Q: Which surface of the target does this binder cover?

A: A mostly helical face of a bacterial ChlI/MoxR AAA lid domain-containing protein, with exposed leucines and tyrosines among basic residues. All structures and binding outcomes here are computed, and none has been checked by experiment.

Q: The target sequence is: MVLRYALSLVRTSRLKGSDAPEFVSKWVQYGASVRAAQYLILGGKARALTQGRYHVSFDDIRALARPVLRHRVLLNFHAESEGITSDQVVDQLVEAVPVPASQM

The starting minibinder, 90 residues long, is: MKKRVEELAKLFKKLAEDPDEAYAKAAAALDDKGDALASISVESMLEHIENMSDDDYNKIKKKLKNAITSPNKNEQLLAIVGEIIIKAAA

Predicted structure:
């Protein structure tokens, strides 16, 4: 479940054309590689461990989305001319990709 | 009882202002060693902490307490988490 959610964030950032959310088509030149999903999970394990929790949650993945994806989602010049940051695009990815029913 | 886990969590909370940046950088750096991280659950890591010797546990606590006053808190966080994972996987 959590791995599938992490993969969905990464894959959504890579979508092109009519399959892509409008903000991705508009502002993203290169989406994150699939390896970024591994980084979300690994960071999530570290986050859960240091917080004393037994399992990685969807909240862990969402908390790590910005720092993990910030440098792996590359924006086009249109985004730059409008003052759009990578963090804003990552926030919209998090909003666009639904989580399964949360156990948090 | 999760007494050790709760105690470490309080110490980790003191360690970094924004630990999520450290976790993101650590994940990329640990990718070369990721087999150990990929093979072990967080649950197993926490069980190991509760079951390790008092000597091993006190060494981890000492490293955390020293790290809280260190100028390189994020690197110390990574090192301590890595040590816990390696010991739990052994």
């Amino acid at each position: 479940m959590v791995l599938r959610y992490a993969l969905s964030l990464v894959r959504t950032s890579r979508l092109k054309g009519s399959d892509a959310p409008e903000f991705v088509s508009k502002w993203v030149q290169y989406g994150a590689s699939v390896r970024a999903a591994q980084y979300l999970i690994l960071g999530g394990k570290a986050r859960a461990l240091t917080q004393g929790r037994y399992h990685v949650s969807f909240d862990d993945i969402r908390a790590l989305a910005r720092p993990v994806l910030r440098h792996r989602v590359l924006l086009n010049f249109h985004a730059e001319s409008e003052g759009i940051t990578s963090d804003q695009v990552v926030d919209q990815l998090v909003e666009a990709v639904p989580v399964p029913a949360s156990q948090m | 009882m999760k007494k050790r886990v709760e105690e470490l969590a309080k110490l980790f909370k003191k360690l970094a202002e924004d630990p999520d940046e450290a976790y993101a950088k650590a994940a990329a750096a640990l990718d070369d060693k990721g087999d150990a991280l990929a093979s072990i659950s967080v649950e197993s890591m926490l069980e190991h902490i509760e079951n390790m010797s008092d000597d091993d546990y006190n060494k981890i606590k000492k490293k955390l307490k020293n790290a809280i006053t260190s100028p390189n808190k994020n690197e110390q966080l990574l090192a301590i988490v890595g040590e816990i994972i390696i010991k739990a996987a052994a």

Is V to A at binder position 42 a gain-of-affinity mutation?

A: V42, in helix 4, rests against target K45, A48, L49 and Y54. No, predicted affinity falls, and the candidate has no reliable bound arrangement. Alanine is probably too small to fill that patch.

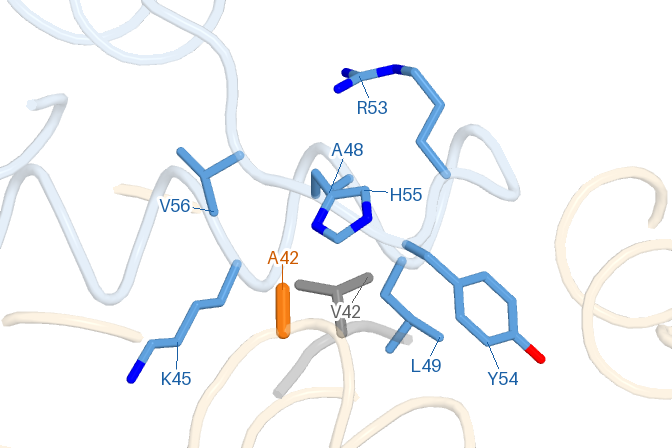
V to A at position 42 near target K45, A48, L49 and Y54, with the old side chain gray, the new orange and target residues blue. Each close-up shows one of several predicted models, with close polar atoms joined by dashes; only those that persist from model to model count as bonds in the text.

Q: With I to Y at position 40 and E to P at position 43, would the complex be more or less stable?

A: Binder loop residue I40 grazes target K45, and E43 lies against target Y54. Less stable, by prediction, with the binder's placement uncertain. Proline may disturb helix 4, but the two effects cannot be separated.

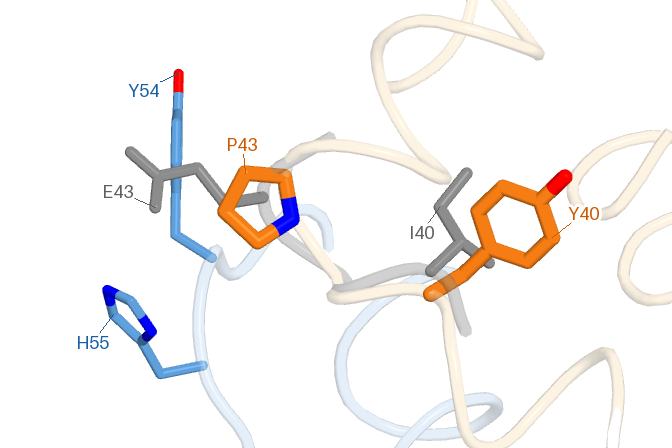
I to Y at position 40 and E to P at position 43, with target Y54 and H55.

Q: With A to V at position 27, is binding tightened or loosened?

A: A27, in helix 2, meets target Y39 and L42. Loosened, by the look of the prediction, which finds no convincing fit. A branched side chain may crowd this spot.

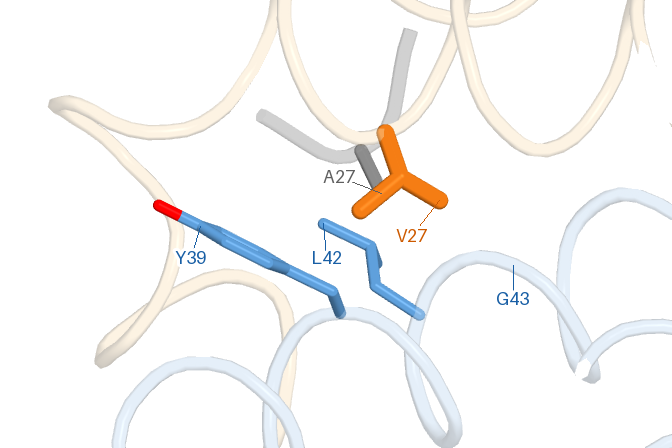
A to V at position 27, with target Y39, L42 and G43.

Q: Is binding diminished by I to D at position 40?

A: The isoleucine only brushes target K45. Yes, predicted binding is diminished, and no dependable complex emerges. An acid near lysine looks attractive, and the slight original contact does not explain the loss.

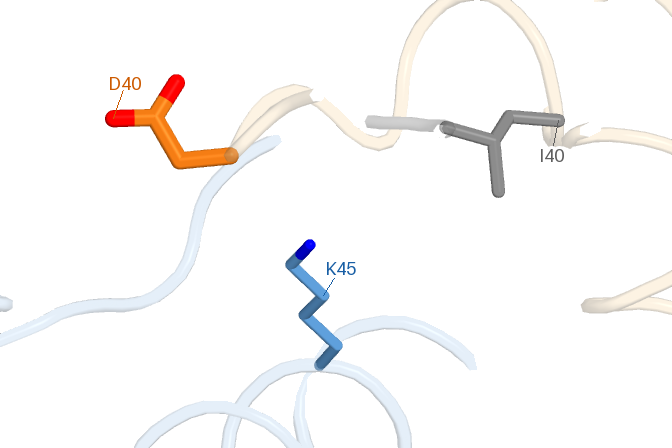
I to D at position 40, overlaid on the earlier design's pose beside target K45.

Q: Does G to M at position 34 gain affinity?

A: G34, in helix 3, has no lasting target contact. Yes, predicted affinity improves greatly, and this becomes the working design. M34 lies across target R35, Q38, Y39 and L42, probably filling space that glycine leaves empty. Binder D31 also gains hydrogen bonds to target R35 and Y39, and binder D35 a salt bridge to R35.

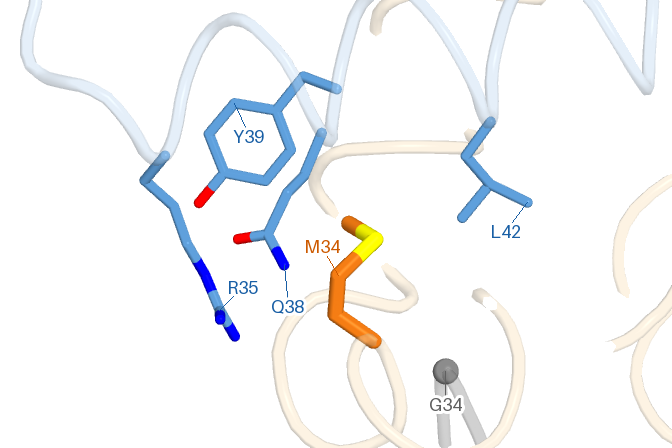
G to M at position 34, with target R35, Q38, Y39 and L42.

Q: How would stability respond to Y to V at position 23, A to L at position 24 and A to Y at position 28?

A: Y23 covers target A46, R47, T50 and L64, hydrogen-bonding to T50. A24 meets target P67 and V68, while A28 skims target Y39 and R72. The modelled complex is far less stable, with no trustworthy arrangement. Lost packing or crowding along helix 2 could each contribute.

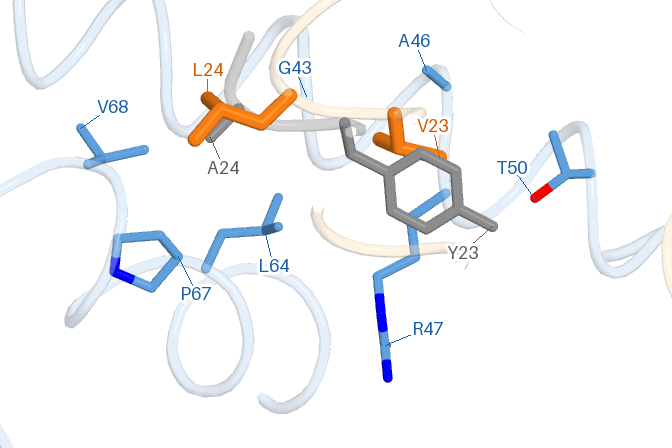
Y to V at position 23 and A to L at position 24, with target R47, T50, L64, P67 and V68.

Q: Do A to E at position 28 and L to M at position 46 tighten or loosen binding?

A: A28 scarcely reaches target Y39 and R72, and L46 touches target L49 and Y54. They tighten it in the prediction, and both join the working design. E28 lies against Y39 and forms a salt bridge with R72, while M46 adds target G52 and R53. Some contacts elsewhere go, including a backbone hydrogen bond to Y54. Longer reach may help at either position.

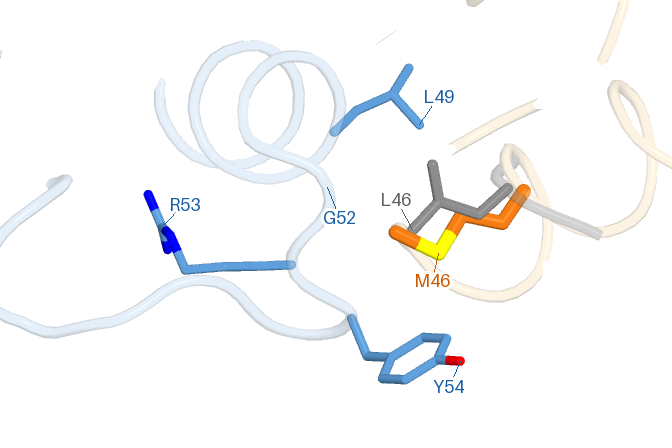
L to M at position 46, with target L49, G52, R53 and Y54.

Q: Is binding diminished with A to E at position 38?

A: A38 has a backbone hydrogen bond with target K45. No, predicted binding is enhanced, and the mutation is kept. Binder E38 retains that bond and adds one to target Q38, a plausible source of the gain.

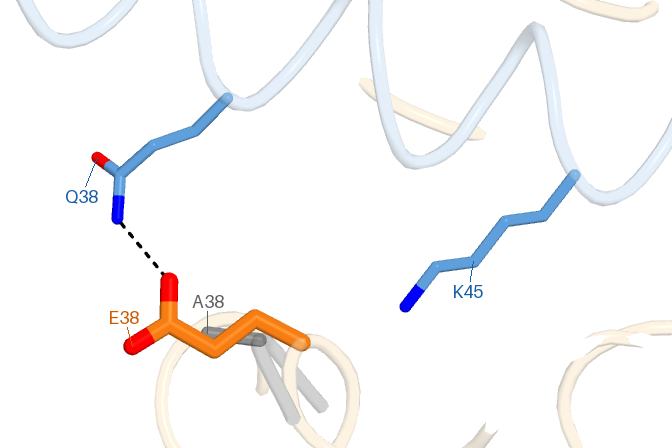
A to E at position 38, with target Q38 and K45.

Q: Is affinity gained with K to Y at position 2, Y to I at position 23 and D to E at position 35?

A: K2 touches target Y54, Y23 spans target G43, A46, R47, T50 and L64, and D35 pairs with target R35. Yes, computed affinity improves, and all three are carried forward. Y2 still meets Y54, I23 keeps only G43, R47 and L64, and E35 has no steady partner. Binder V5 gains target L49, but the contacts mostly thin out and do not explain the improvement.

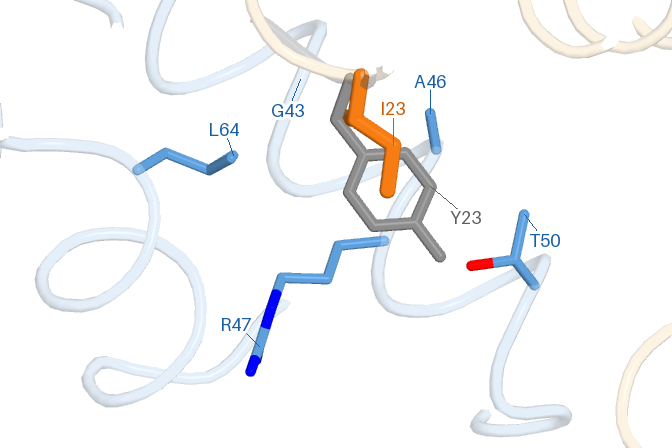
Y to I at position 23, with target G43, A46, R47, T50 and L64.

Q: If M to I at position 46 went in, would the complex be more or less stable?

A: M46 reaches target L49, G52, R53 and Y54. Less stable, as modelled, so methionine stays. I46 holds only Y54, suggesting that the shorter, branched side chain cannot span this target loop.

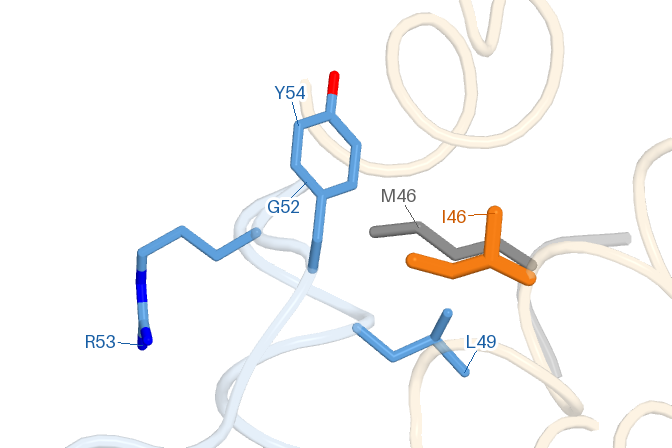
M to I at position 46, with target L49, G52, R53 and Y54.

Q: With A to D at position 88, is binding tightened or loosened?

A: A88, in helix 6, lightly touches target L49. Greatly loosened, going by the prediction. D88 finds no stable partner, and packing is lost between binder M46 and target L49, and between binder E28 and target R72. A charge may be costly beside this nonpolar patch.

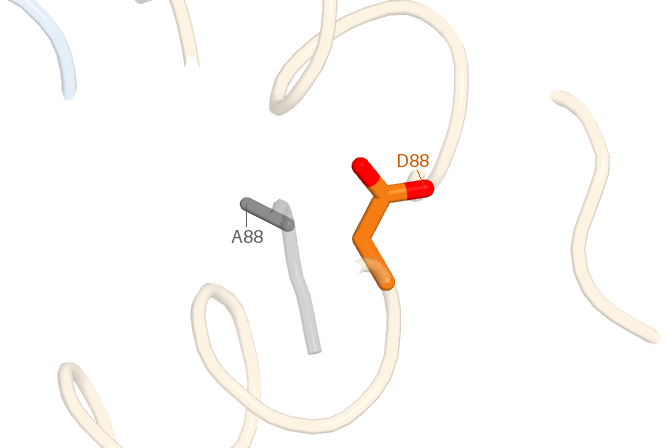
A to D at position 88, with the old binder overlaid on the new pose.

Q: Does E to Q at position 38 diminish binding?

A: E38 hydrogen-bonds to target Q38 and has a backbone bond with target K45. No, predicted binding is about the same, and the working design keeps glutamate. Glutamine makes both bonds, so the charge seems dispensable.

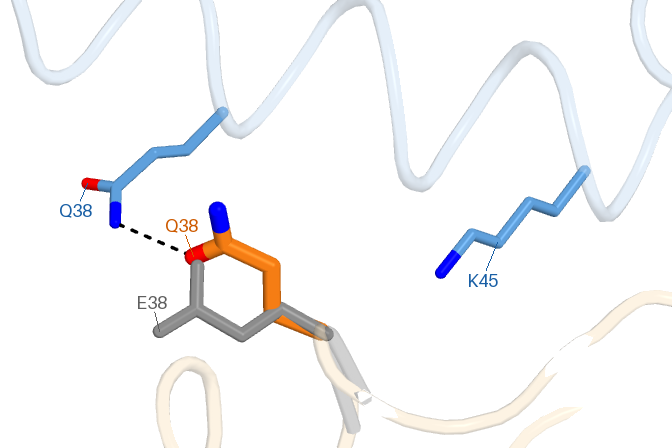
E to Q at position 38, with target Q38 and K45.

Q: Is L to F at position 37 a gain-of-affinity mutation?

A: L37, in helix 3, sits against target L42. No, it reduces predicted affinity. F37 still meets L42 and adds a backbone hydrogen bond with target K45, so the contacts leave the decline unexplained.

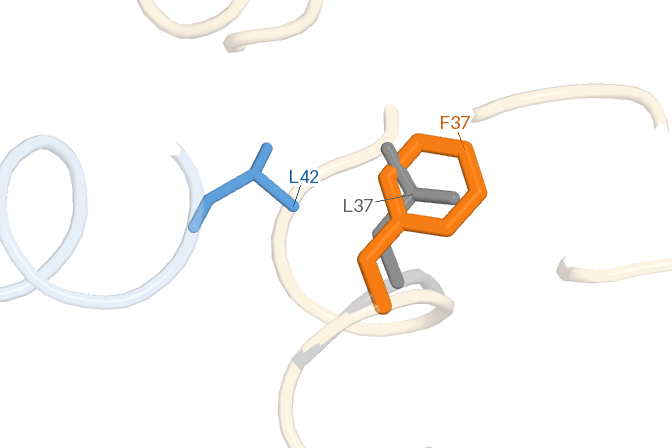
L to F at position 37, with target L42.

Q: Would M to F at position 46 make the complex more or less stable?

A: M46 lies along target L49, G52, R53 and Y54. The complex is expected to be less stable. F46 keeps those partners, but binder V5 and V42 lose target L49, even as binder I84 gains it. The rigid ring may displace its neighbours.

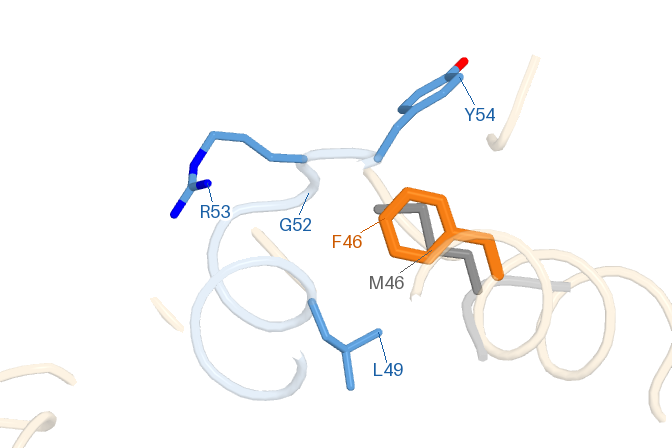
M to F at position 46, with target L49, G52, R53 and Y54.

Q: Is binding tightened or loosened by A to E at position 24, E to Y at position 35 and L to M at position 37?

A: A24 touches target P67, E35 has no regular contact, and L37 meets target L42. Much loosened in the prediction, with no credible placement. Both candidates that enlarge position 24 fare badly, hinting at limited room, though neither isolates it.

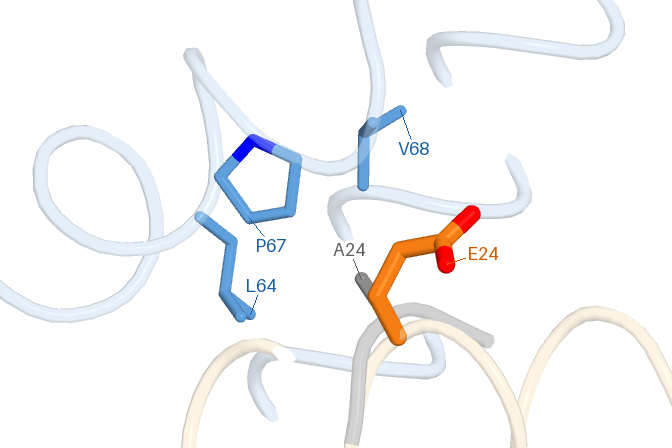
A to E at position 24, with target L64, P67 and V68.

Q: Is binding diminished by E to Q at position 28?

A: E28 rests on target Y39 and R72, forming a salt bridge with the arginine. No, computed binding is essentially unchanged, and glutamate stays. Q28 keeps Y39 and hydrogen-bonds to R72, so a neutral polar partner appears sufficient.

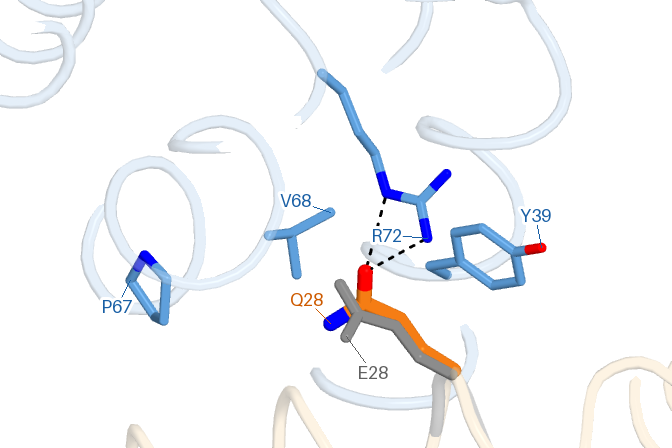
E to Q at position 28, with target Y39 and R72.

Q: Which design comes out best overall?

A: The working design with Y2, I23, E28, M34, E35, E38 and M46, which is predicted to bind far better than the start. Its sequence is: MYKRVEELAKLFKKLAEDPDEAIAKAAEALDDKMEALESISVESMMEHIENMSDDDYNKIKKKLKNAITSPNKNEQLLAIVGEIIIKAAA

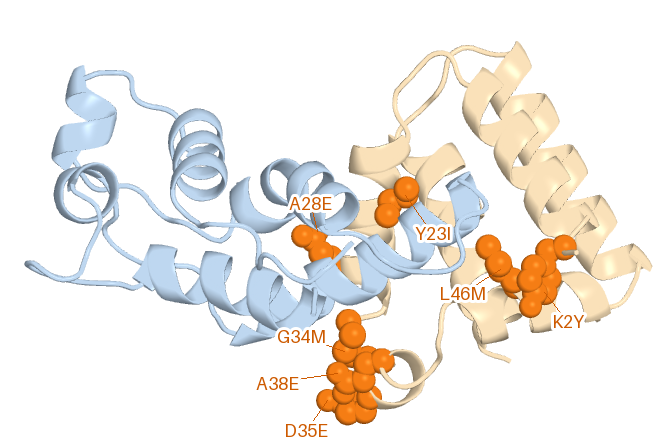
The whole final complex, target pale blue and binder pale orange, with side chains that differ from the start as orange spheres.

Q: What does this target want from a binder?

A: The predictions favor nonpolar cover over two patches. Around target Y39 and L42, binder M34 gives the clearest single gain, supported by a small A27 and by leucine rather than phenylalanine at 37. Around target L49 and Y54, they favor binder V42 over alanine, and flexible M46 over isoleucine or phenylalanine.

Polar contacts border these patches. Binder D20, E21 and D31 pair with target R47, R70 and R35 respectively, though no candidate tests them. At binder positions 28 and 38, glutamate and glutamine serve about equally.

The predictions argue against aspartate at binder position 40 or 88. Less certainly, because they come with other mutations, proline at 43 and larger side chains at 24 are also disfavored.